# Reading an antibody interface on a zinc finger protein, one replacement at a time

Target, a zinc finger protein from Geodermatophilaceae: MSGSEYVVGRRADAQGEPTGERHAVIAVATRKEPPFRAECGAKVDVLDGNWPPAGGEEHACPVCSRDTSAPWA

Starting design, an antibody Fv with its heavy-chain and light-chain variable domains: VH: EVQLVESGGSVVQPGRALRLSCAASGITIIDNDMYWVRQAPGKGLEWLGYIKSYSGKTYYADSVKGRFTISRDNSKNTLYLQMNSLRIEDTAVYYCAKDYFGLSSDDDGKEVWGQGTTVTVSS VL: QSVLTQPRSVSGSPGQSVTISCTGTSSDIGGSDDVSWYQQHPGKAPKFMIYDVSKRASGVPDRFSGSKSGNTASLIISGLQAEDEADYYCSSYANNNHYVFGGGTQLTVL

This is the structural model for those sequences.
């Protein structure tokens, strides 16, 4: 199965749950353990599906959207 | 062991161009975020720019944007800094560095700097 | 480009503790846990000491520690030794793959 070039990354809250903006992380990074560095440079803790997210622009990092040419950017 | 070796520093006149190289061993350049830093004589460290792993997208400090270009040659495992329109204030030791995050968990927390190469811009 | 604010110099006697501060803004230190510290001896490249605010790089003695509060990060060196005499720089992620350094602090061990 081919995957997208990027995956969604987010920070984790104190309970370990994804929180905050959705960021783009290069898919090859999924072979390592957290944390990950997003395309915007922010560090993220959890990976959560394919980038760009199916739900669209809501809560997507603007820099990651621009730098990966997301549909809404 | 990870090693970065800069080269290409020399004495040049203002307005000229110069290309610096950063040869890497013990890592693969495409797997790592990499950056350049300079240090003018008697001064502090100045971040110059960044290149992302895989995508190769580049980012620059305002002080050098439009004059400096970061690139890499993955087949030679070498990072480059092309410096155009050099000014006297570009005189510095130039360092390349591997960001402390890599694509392997074993590399996390392991930032590596080269020894530096000296650029002198004088008339 | 912005520079994080560090004291120009600090000093201490062997065995004492010193703290080096690094003050930025909410868009760098205050908004990011991506804070690092570097040690530089004369004529040498900087040495990576602390990352992620408080994590020690491999081989760094545990007498070096880091913290932050609000827009200020701190490097704390306890049990000061003669070889700790060096210049110290902080750095922080700012945004959009941009990083910023502090102006540097000269530590003298008396």
């Amino acid at each position: 199965m081919s995957g997208s070039e990027y995956v969604v990354g987010r920070r984790a809250d104190a309970q370990g749950e994804p929180t905050g903006e959705r960021h783009a992380v290069i898919a090859v990074a999924t072979r390592k353990e957290p944390p990950f560095r997003a395309e915007c440079g922010a560090k993220v803790d959890v990976l959560d599906g394919n980038w760009p997210p199916a739900g669209g622009e809501e809560h997507a990092c603007p820099v990651c959207s621009r730098d990966t040419s997301a549909p809404w950017a | 062991e990870v090693q970065l070796v800069e080269s290409g520093g020399s004495v040049v006149q203002p307005g000229r161009a110069l290309r610096l190289s950063c040869a890497a061993s013990g890592i693969t350049i495409i797997d790592n975020d990499m950056y350049w830093v300079r240090q003018a004589p008697g001064k502090g460290l100045e971040w110059l720019g960044y290149i992302k792993s895989y995508s190769g997208k580049t980012y620059y400090a305002d002080s050098v944007k439009g004059r400096f270009t970061i690139s890499r040659d993955n087949s030679k495992n070498t990072l480059y800094l092309q410096m155009n329109s050099l000014r006297i204030e570009d005189t510095a030791v130039y360092y390349c560095a591997k960001d402390y995050f890599g694509l392997s968990s074993d590399d996390d927390g392991k930032e590596v700097w080269g020894q530096g190469t000296t650029v002198t811009v004088s008339s | 480009q912005s520079v994080l604010t560090q004291p120009r110099s600090v000093s201490g006697s062997p065995g004492q503790s010193v703290t080096i501060s690094c003050t930025g803004t909410s868009s760098d230190i205050g908004g990011s846990d991506d804070v690092s510290w570097y040690q530089q001896h004369p004529g040498k490249a900087p040495k990576f000491m602390i990352y992620d605010v408080s994590k020690r790089a491999s081989g760094v003695p545990d007498r070096f520690s880091g913290s932050k509060s609000g827009n200020t990060a701190s490097l704390i060196i306890s049990g000061l030794q003669a070889e700790d005499e060096a210049d110290y720089y902080c750095s922080s992620y700012a945004n959009n793959n941009h990083y910023v350094f502090g102006g540097g602090t000269q530590l003298t061990v008396l």

Residues are numbered sequentially along each chain. Every structure here is modelled, and every verdict on binding comes from computation, not experiment.

## The site

The antibody sits on a patch of the target built from a short helix around Val28, the strands holding Arg37 and Lys43, the loop at Glu39 and Cys40, and a second helix with Val63 and Asp67. Much of the patch is basic, and the antibody meets it with acids: heavy-chain Asp33 and Asp99 and light-chain Asp34 pair with the target's Arg37, heavy-chain Asp108 with Lys32, light-chain Asp52 with Lys43, and light-chain Asp33 with Arg11. Heavy-chain Phe101 packs among the target's Pro35, Arg37 and Lys43.

Each trial alters the reference, the best design so far. A replacement is carried forward only if its trial is predicted to beat that reference.

## Heavy-chain CDR-H2 and CDR-H1 over the central strand

Trial 1. In CDR-H2, does heavy-chain Lys52 do better as arginine (K52R)?

Result: Predicted affinity is about the same, so the reference stands. Lys52 hydrogen-bonds to the backbone of the target's Ala38 and packs on Glu39. Arg52 keeps the packing and bonds to the backbone of Glu39 instead, though it sits near the like-charged Arg37. Both side chains are long and positive, which probably explains the small difference.

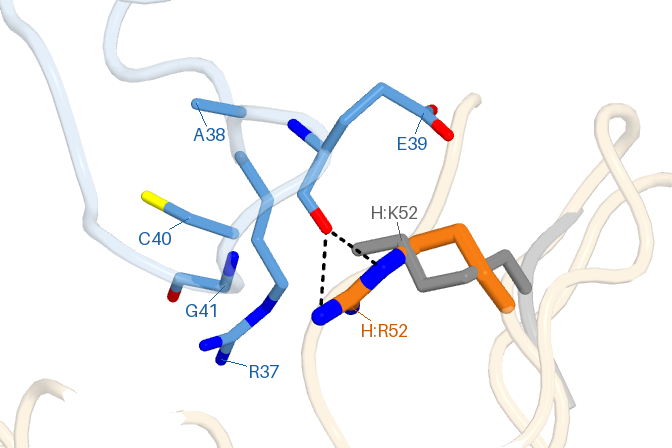
Heavy-chain K52R, with the old side chain in gray, the new one in orange, and the target's Arg37, Ala38, Glu39, Cys40 and Gly41 in blue. In every panel, a dashed line is a polar contact in that particular model; a bond that most other predictions lack is treated as absent in the text.

Trial 2. What if CDR-H1 gives up two acids, through heavy-chain D31N and D33P together?

Result: Predicted binding hardly moves, and neither replacement is kept. Asp31 has no steady contact before or after. Asp33 loses its salt bridge with the target's Arg37, since proline carries no charge. Asp99 and light-chain Asp34 also pair with that arginine in the reference, so the loss may be cushioned.

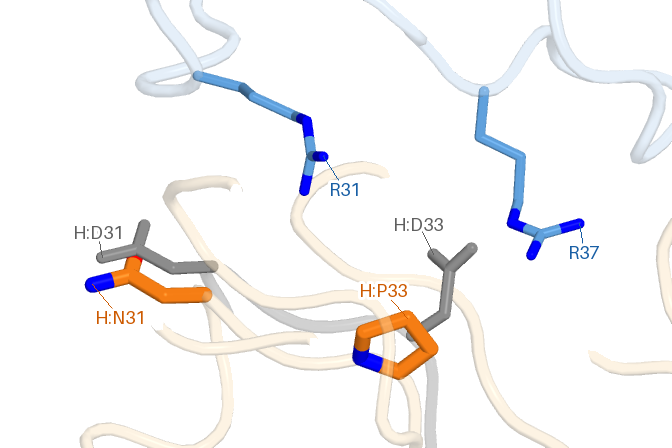
Heavy-chain D31N and D33P beside the target's Arg31 and Arg37.

## Heavy-chain CDR-H2 and CDR-H3 along the helices

Trial 3. Can the edge take an acid in CDR-H2 and a larger ring in CDR-H3, with heavy-chain Y59E and L103F?

Result: The complex is predicted to be neither stabilized nor destabilized, and the reference is unchanged. Tyr59 gives up a hydrogen bond to the target's Asp67, and Glu59 only grazes Arg66. Phe103 packs on Val28 and Ala29 just as Leu103 does, plausibly because both are greasy.

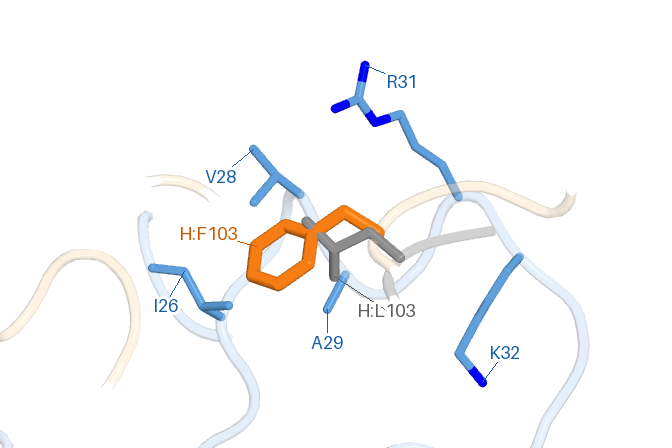
Heavy-chain L103F near the target's Ile26, Val28, Ala29, Arg31 and Lys32.

Trial 4. Would an aromatic ring serve better than a charge at heavy-chain position 57 in CDR-H2 (K57Y)?

Result: It is predicted to bind about as tightly as before, so Lys57 stays. Lys57 packs on the target's Asp67; Tyr57 does the same and adds a hydrogen bond to Arg66. Elsewhere, heavy-chain Asp33 loses its salt bridge with Arg37, and light-chain Asn96 lets go of Val63. These gains and losses may offset one another.

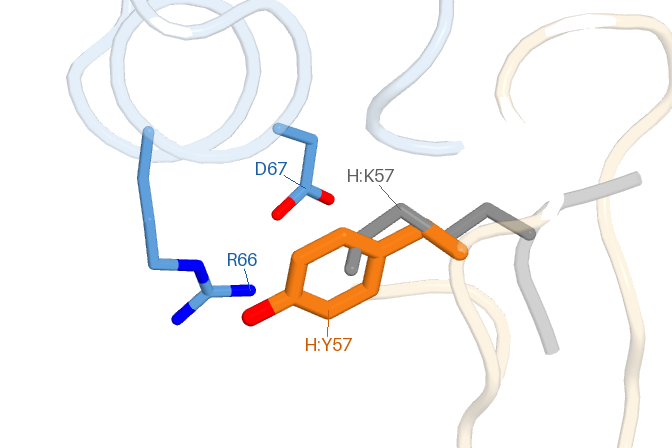
Heavy-chain K57Y beside the target's Arg66 and Asp67.

Trial 5. At the tip of CDR-H2, can heavy-chain Tyr54 become arginine (Y54R)?

Result: Predicted affinity stays level, and the tyrosine remains. Tyr54 packs on the target's Val28, while Arg54 packs on nearby Ile26. The carbon chain of arginine can probably stand in for some of the ring's greasy contact.

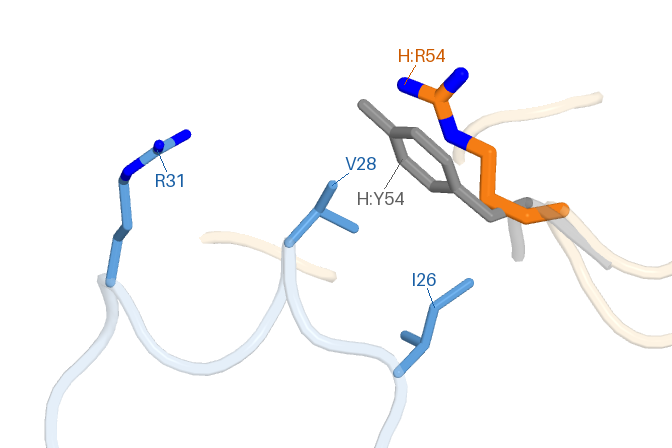
Heavy-chain Y54R near the target's Ile26, Val28 and Arg31.

Trial 6. And if the same tyrosine becomes a short acid (Y54D)?

Result: Again there is no clear predicted change, and the reference holds. Asp54 trades the packing on Val28 for contacts with the target's Ile26, Ala29 and Thr30, including hydrogen bonds to Thr30. Meanwhile heavy-chain Ser55 loses its bond to Glu39, and Lys57 leaves Asp67. The new polar contacts may simply balance those losses.

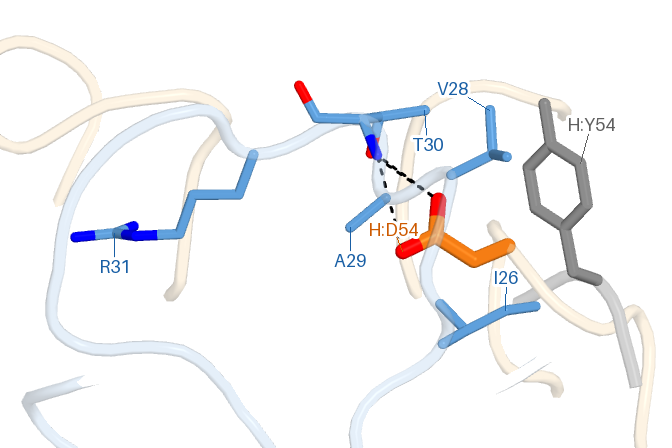
Heavy-chain Y54D near the target's Ile26, Val28, Ala29, Thr30 and Arg31.

Trial 7. Back at heavy-chain position 52, does a shorter, neutral side chain suffice (K52N)?

Result: This replacement is predicted to impair binding, and it is dropped. Asn52 has no steady contact with the target, so the bond to Ala38's backbone and the packing on Glu39 both go. The modelled antibody also shifts, and CDR-H3 loses hydrogen bonds to Lys32 and Glu33. Asparagine is probably too short to reach, and it lacks the positive charge that suits a site beside Glu39.

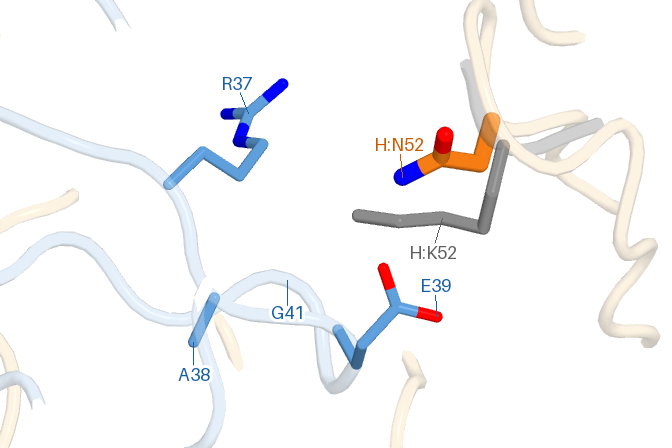
Heavy-chain K52N beside the target's Arg37, Ala38, Glu39 and Gly41.

## Light-chain CDR-L3 and the heavy-chain loops

Trial 8. In CDR-L3, can light-chain Asn96 become the greasier valine (N96V)?

Result: Predicted binding is essentially unchanged, and asparagine stays. Both side chains pack on the target's Val63. Valine suits a greasy neighbor, but the contact was already there, which may be why little is gained.

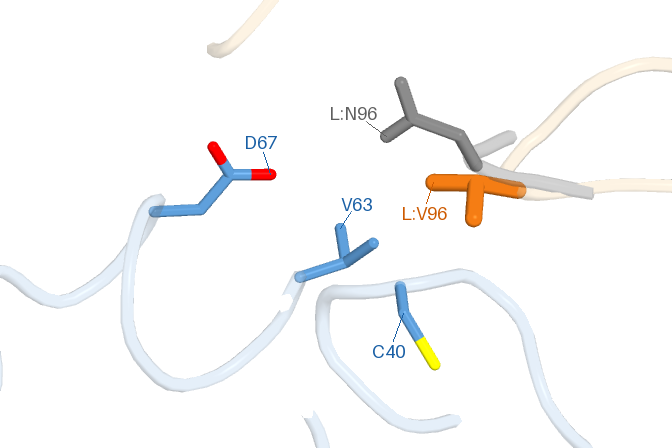
Light-chain N96V near the target's Cys40, Val63 and Asp67.

Trial 9. What do heavy-chain D31T in CDR-H1 and G102D in CDR-H3 do together?

Result: The pair is predicted to leave affinity roughly where it was, so neither enters the reference. Position 31 still has no steady contact. At position 102, the backbone hydrogen bond moves from the target's Lys32 to Arg31, while heavy-chain Asp108 loses its salt bridge with Lys32. Contacts gained around Arg31 may make up for those lost.

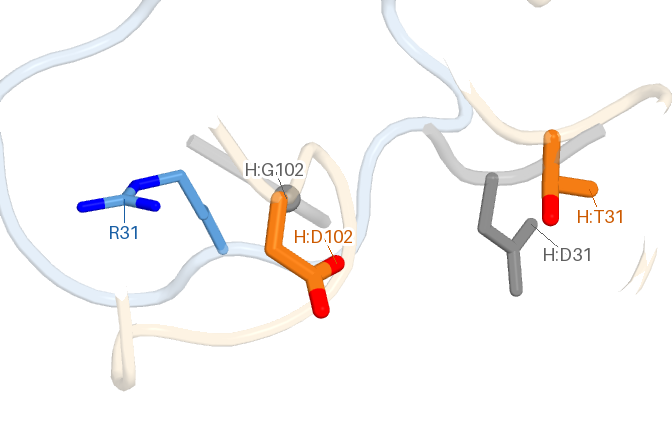
Heavy-chain D31T and G102D near the target's Arg31.

Trial 10. Can CDR-H2 manage without either lysine, using heavy-chain K52L and K57A?

Result: The double replacement is predicted to weaken binding and is set aside. The model cannot settle on a placement for this antibody, so there are no new contacts to interpret. Both changes remove a positive charge near an acid, Glu39 or Asp67, which may contribute, but the trial cannot divide the blame.

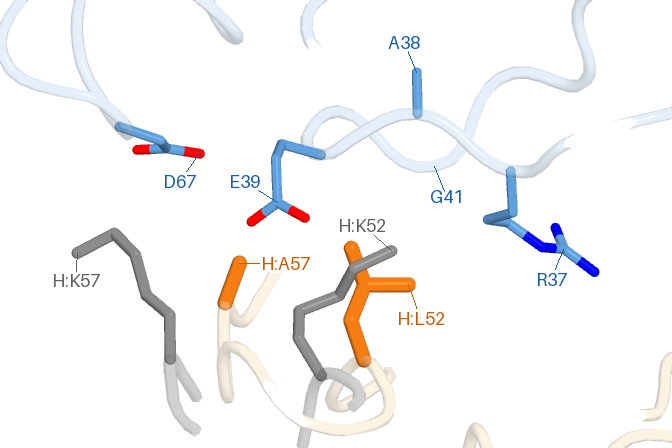
Heavy-chain K52L and K57A near the target's Arg37, Ala38, Glu39, Gly41 and Asp67.

Trial 11. How does CDR-H3 respond to heavy-chain Y100P and L103V?

Result: Predicted affinity shows no real change, and the reference is kept. Tyr100 loses its hydrogen bond to the target's Lys43. Val103 leaves Val28 and Ala29 for light contact with Thr30, Arg31 and Lys32. The antibody shifts in the model, and the contacts do not explain why so much rearrangement costs so little.

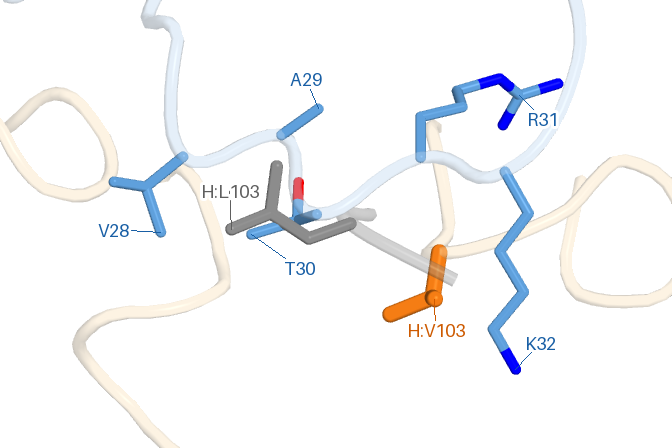
Heavy-chain L103V near the target's Val28, Ala29, Thr30, Arg31 and Lys32.

Trial 12. Is there room for a large ring at heavy-chain position 55 in CDR-H2 (S55Y)?

Result: It is predicted to bind neither better nor worse, and serine remains. Ser55 gives up its hydrogen bond to the target's Glu39, while Tyr55 packs on Glu5, Tyr6 and Ile26. The larger surface of tyrosine probably compensates for the lost bond.

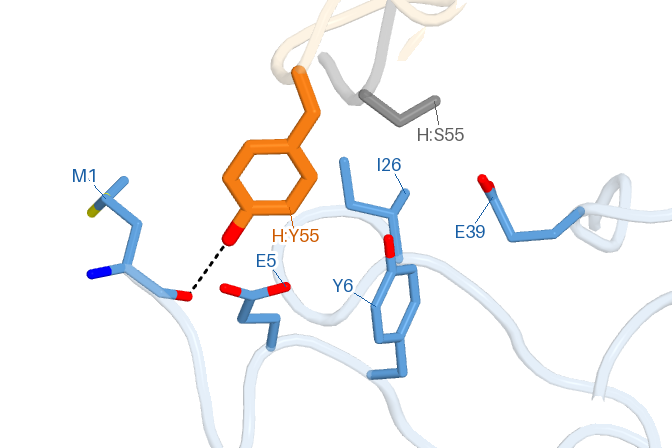
Heavy-chain S55Y near the target's Met1, Glu5, Tyr6, Ile26 and Glu39.

Trial 13. What does heavy-chain Tyr59 in CDR-H2 contribute, judged by cutting it back to alanine (Y59A)?

Result: Little, by prediction: affinity holds steady, and the reference keeps its tyrosine. Ala59 has no steady contact, so the hydrogen bond to the target's Asp67 disappears, and so does heavy-chain Tyr100's bond to Lys43. Neither bond seems to carry much weight in the model.

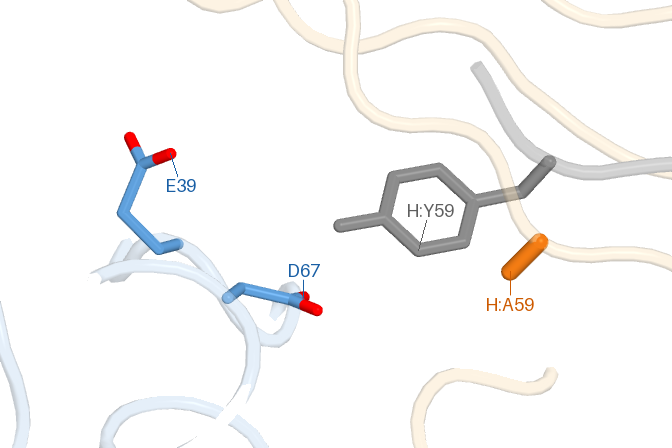
Heavy-chain Y59A near the target's Glu39 and Asp67.

Trial 14. What if heavy-chain Lys57 becomes arginine while Tyr100 in CDR-H3 loses its hydroxyl (K57R and Y100F)?

Result: Together they are predicted to improve binding, and both join the reference. Arg57 still packs on the target's Asp67 and adds a salt bridge with it, despite sitting near the like-charged Arg66. Phe100 has no steady contact, so Tyr100's bond to Lys43 is gone. The new charge pairing may help, but the two replacements were not separated, and several other contacts are lost.

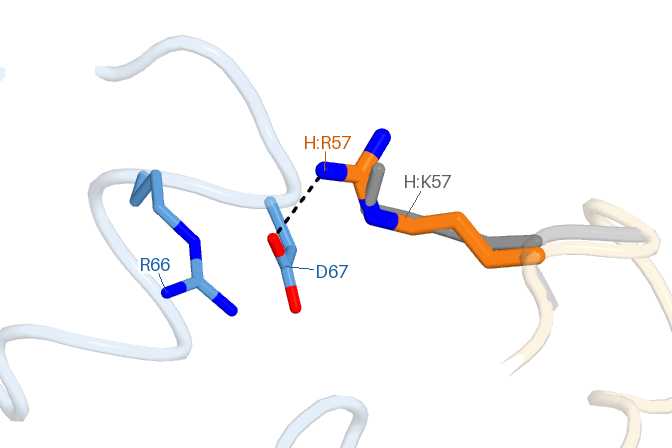
Heavy-chain K57R beside the target's Arg66 and Asp67.

## The heavy-chain CDR-H3 tip and the light-chain CDR-L1

Trial 15. With those two in place, can heavy-chain Phe101 at the tip of CDR-H3 become isoleucine (F101I)?

Result: Predicted affinity increases again, and Ile101 is carried forward. Phe101 packs on the target's Pro35, Arg37 and Lys43; Ile101 holds all three and adds Phe36. A smaller, still greasy side chain may fit this spot better. The Phe36 contact alone is a weak explanation, because Phe101 also gains it in several trials that bring no improvement.

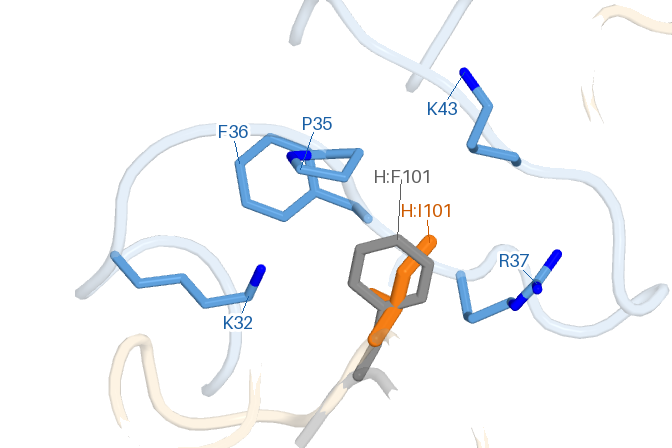
Heavy-chain F101I among the target's Lys32, Pro35, Phe36, Arg37 and Lys43.

Trial 16. Does heavy-chain K52R fare differently in the new reference, joined by light-chain S32T in CDR-L1?

Result: The combination is predicted to bind more weakly, and both are rejected. Arg52 packs on the target's Glu39 and even adds hydrogen bonds to the backbone of Ala38 and Glu39, while position 32 stays at the fringe of Arg11. Light-chain Asp52 stops packing on Lys43, but the contacts do not clearly account for the drop.

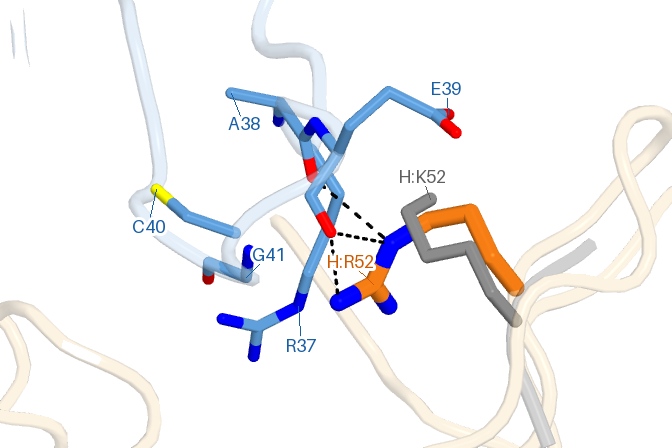
Heavy-chain K52R in the newer reference, near the target's Arg37, Ala38, Glu39, Cys40 and Gly41.

Trial 17. What does light-chain S32T do alone?

Result: Predicted binding stays about level, and serine is retained. Both side chains make only slight contact with the target's Arg11, as might be expected of two small, polar residues. The loss in the previous trial therefore points to K52R, or to the pairing, rather than to S32T by itself.

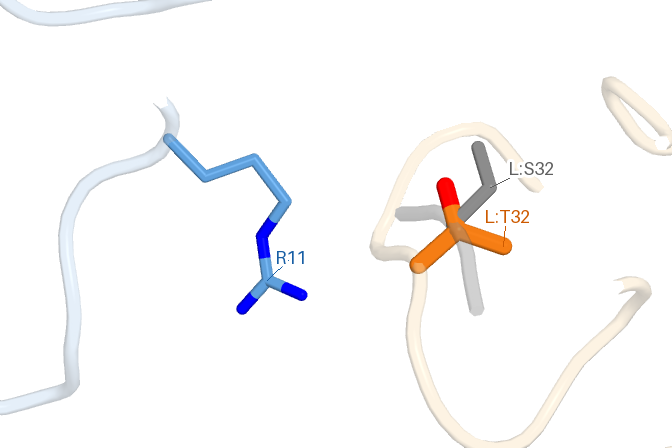
Light-chain S32T beside the target's Arg11.

Trial 18. Can the acid at light-chain position 34 in CDR-L1 be one carbon longer (D34E)?

Result: The model sees no meaningful difference, and aspartate stays. Glu34 keeps the salt bridge with the target's Arg37 and also packs on Lys43, while light-chain Tyr99 loses its hydrogen bond to Arg37. The shared negative charge likely matters more here than the exact length.

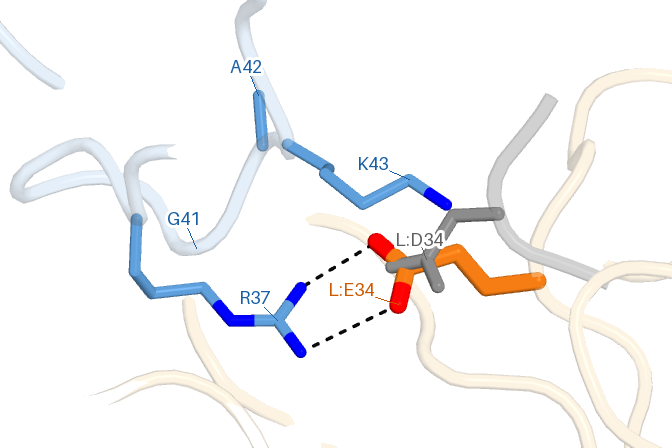
Light-chain D34E near the target's Arg37, Gly41, Ala42 and Lys43.

## The design that emerges

The overall best is the design from trial 15, carrying heavy-chain K57R, Y100F and F101I. It is predicted to bind far more tightly than the start, with moderate confidence in its modelled interface.

Final design, heavy-chain and light-chain variable domains: VH: EVQLVESGGSVVQPGRALRLSCAASGITIIDNDMYWVRQAPGKGLEWLGYIKSYSGRTYYADSVKGRFTISRDNSKNTLYLQMNSLRIEDTAVYYCAKDFIGLSSDDDGKEVWGQGTTVTVSS VL: QSVLTQPRSVSGSPGQSVTISCTGTSSDIGGSDDVSWYQQHPGKAPKFMIYDVSKRASGVPDRFSGSKSGNTASLIISGLQAEDEADYYCSSYANNNHYVFGGGTQLTVL

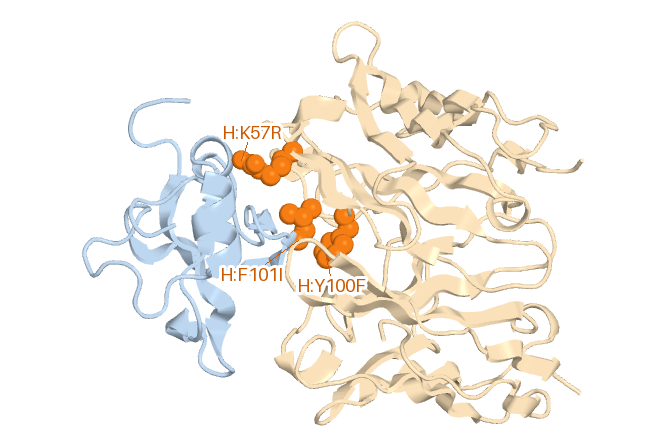
The whole final complex, with the target in pale blue, the binder in pale orange, and the side chains that differ from the start as orange spheres.

## What this target wants from a binder

The predictions favor a compact, greasy side chain at heavy-chain position 101, where isoleucine sits among the target's Pro35, Phe36, Arg37 and Lys43. This is the clearest gain, because it was tested alone.

At heavy-chain position 52, they favor lysine, beside the target's Glu39. Asparagine is predicted to be worse, and leucine fails in company with K57A. Arginine is neutral in the starting design but looks risky in the later one. A short or uncharged side chain is best avoided here.

At heavy-chain position 57, arginine next to the target's Asp67 belongs to the improved design, though its benefit was never separated from that of Y100F.

The basic patch calls for acids. Light-chain position 34 accepts aspartate or glutamate opposite Arg37, and heavy-chain Asp99 and Asp108 and light-chain Asp52 keep their salt bridges in the final model, although none of those three was varied. Heavy-chain Asp33 appears less critical, since its salt bridge is absent from the best design.

Heavy-chain positions 54, 55 and 59 tolerate very different side chains, so the predictions offer little reason to expect large gains there. Light-chain Tyr93, Asn97 and Tyr99 bind around Cys40 and Arg37 in the final model; they too were never varied, and keeping them is the cautious choice.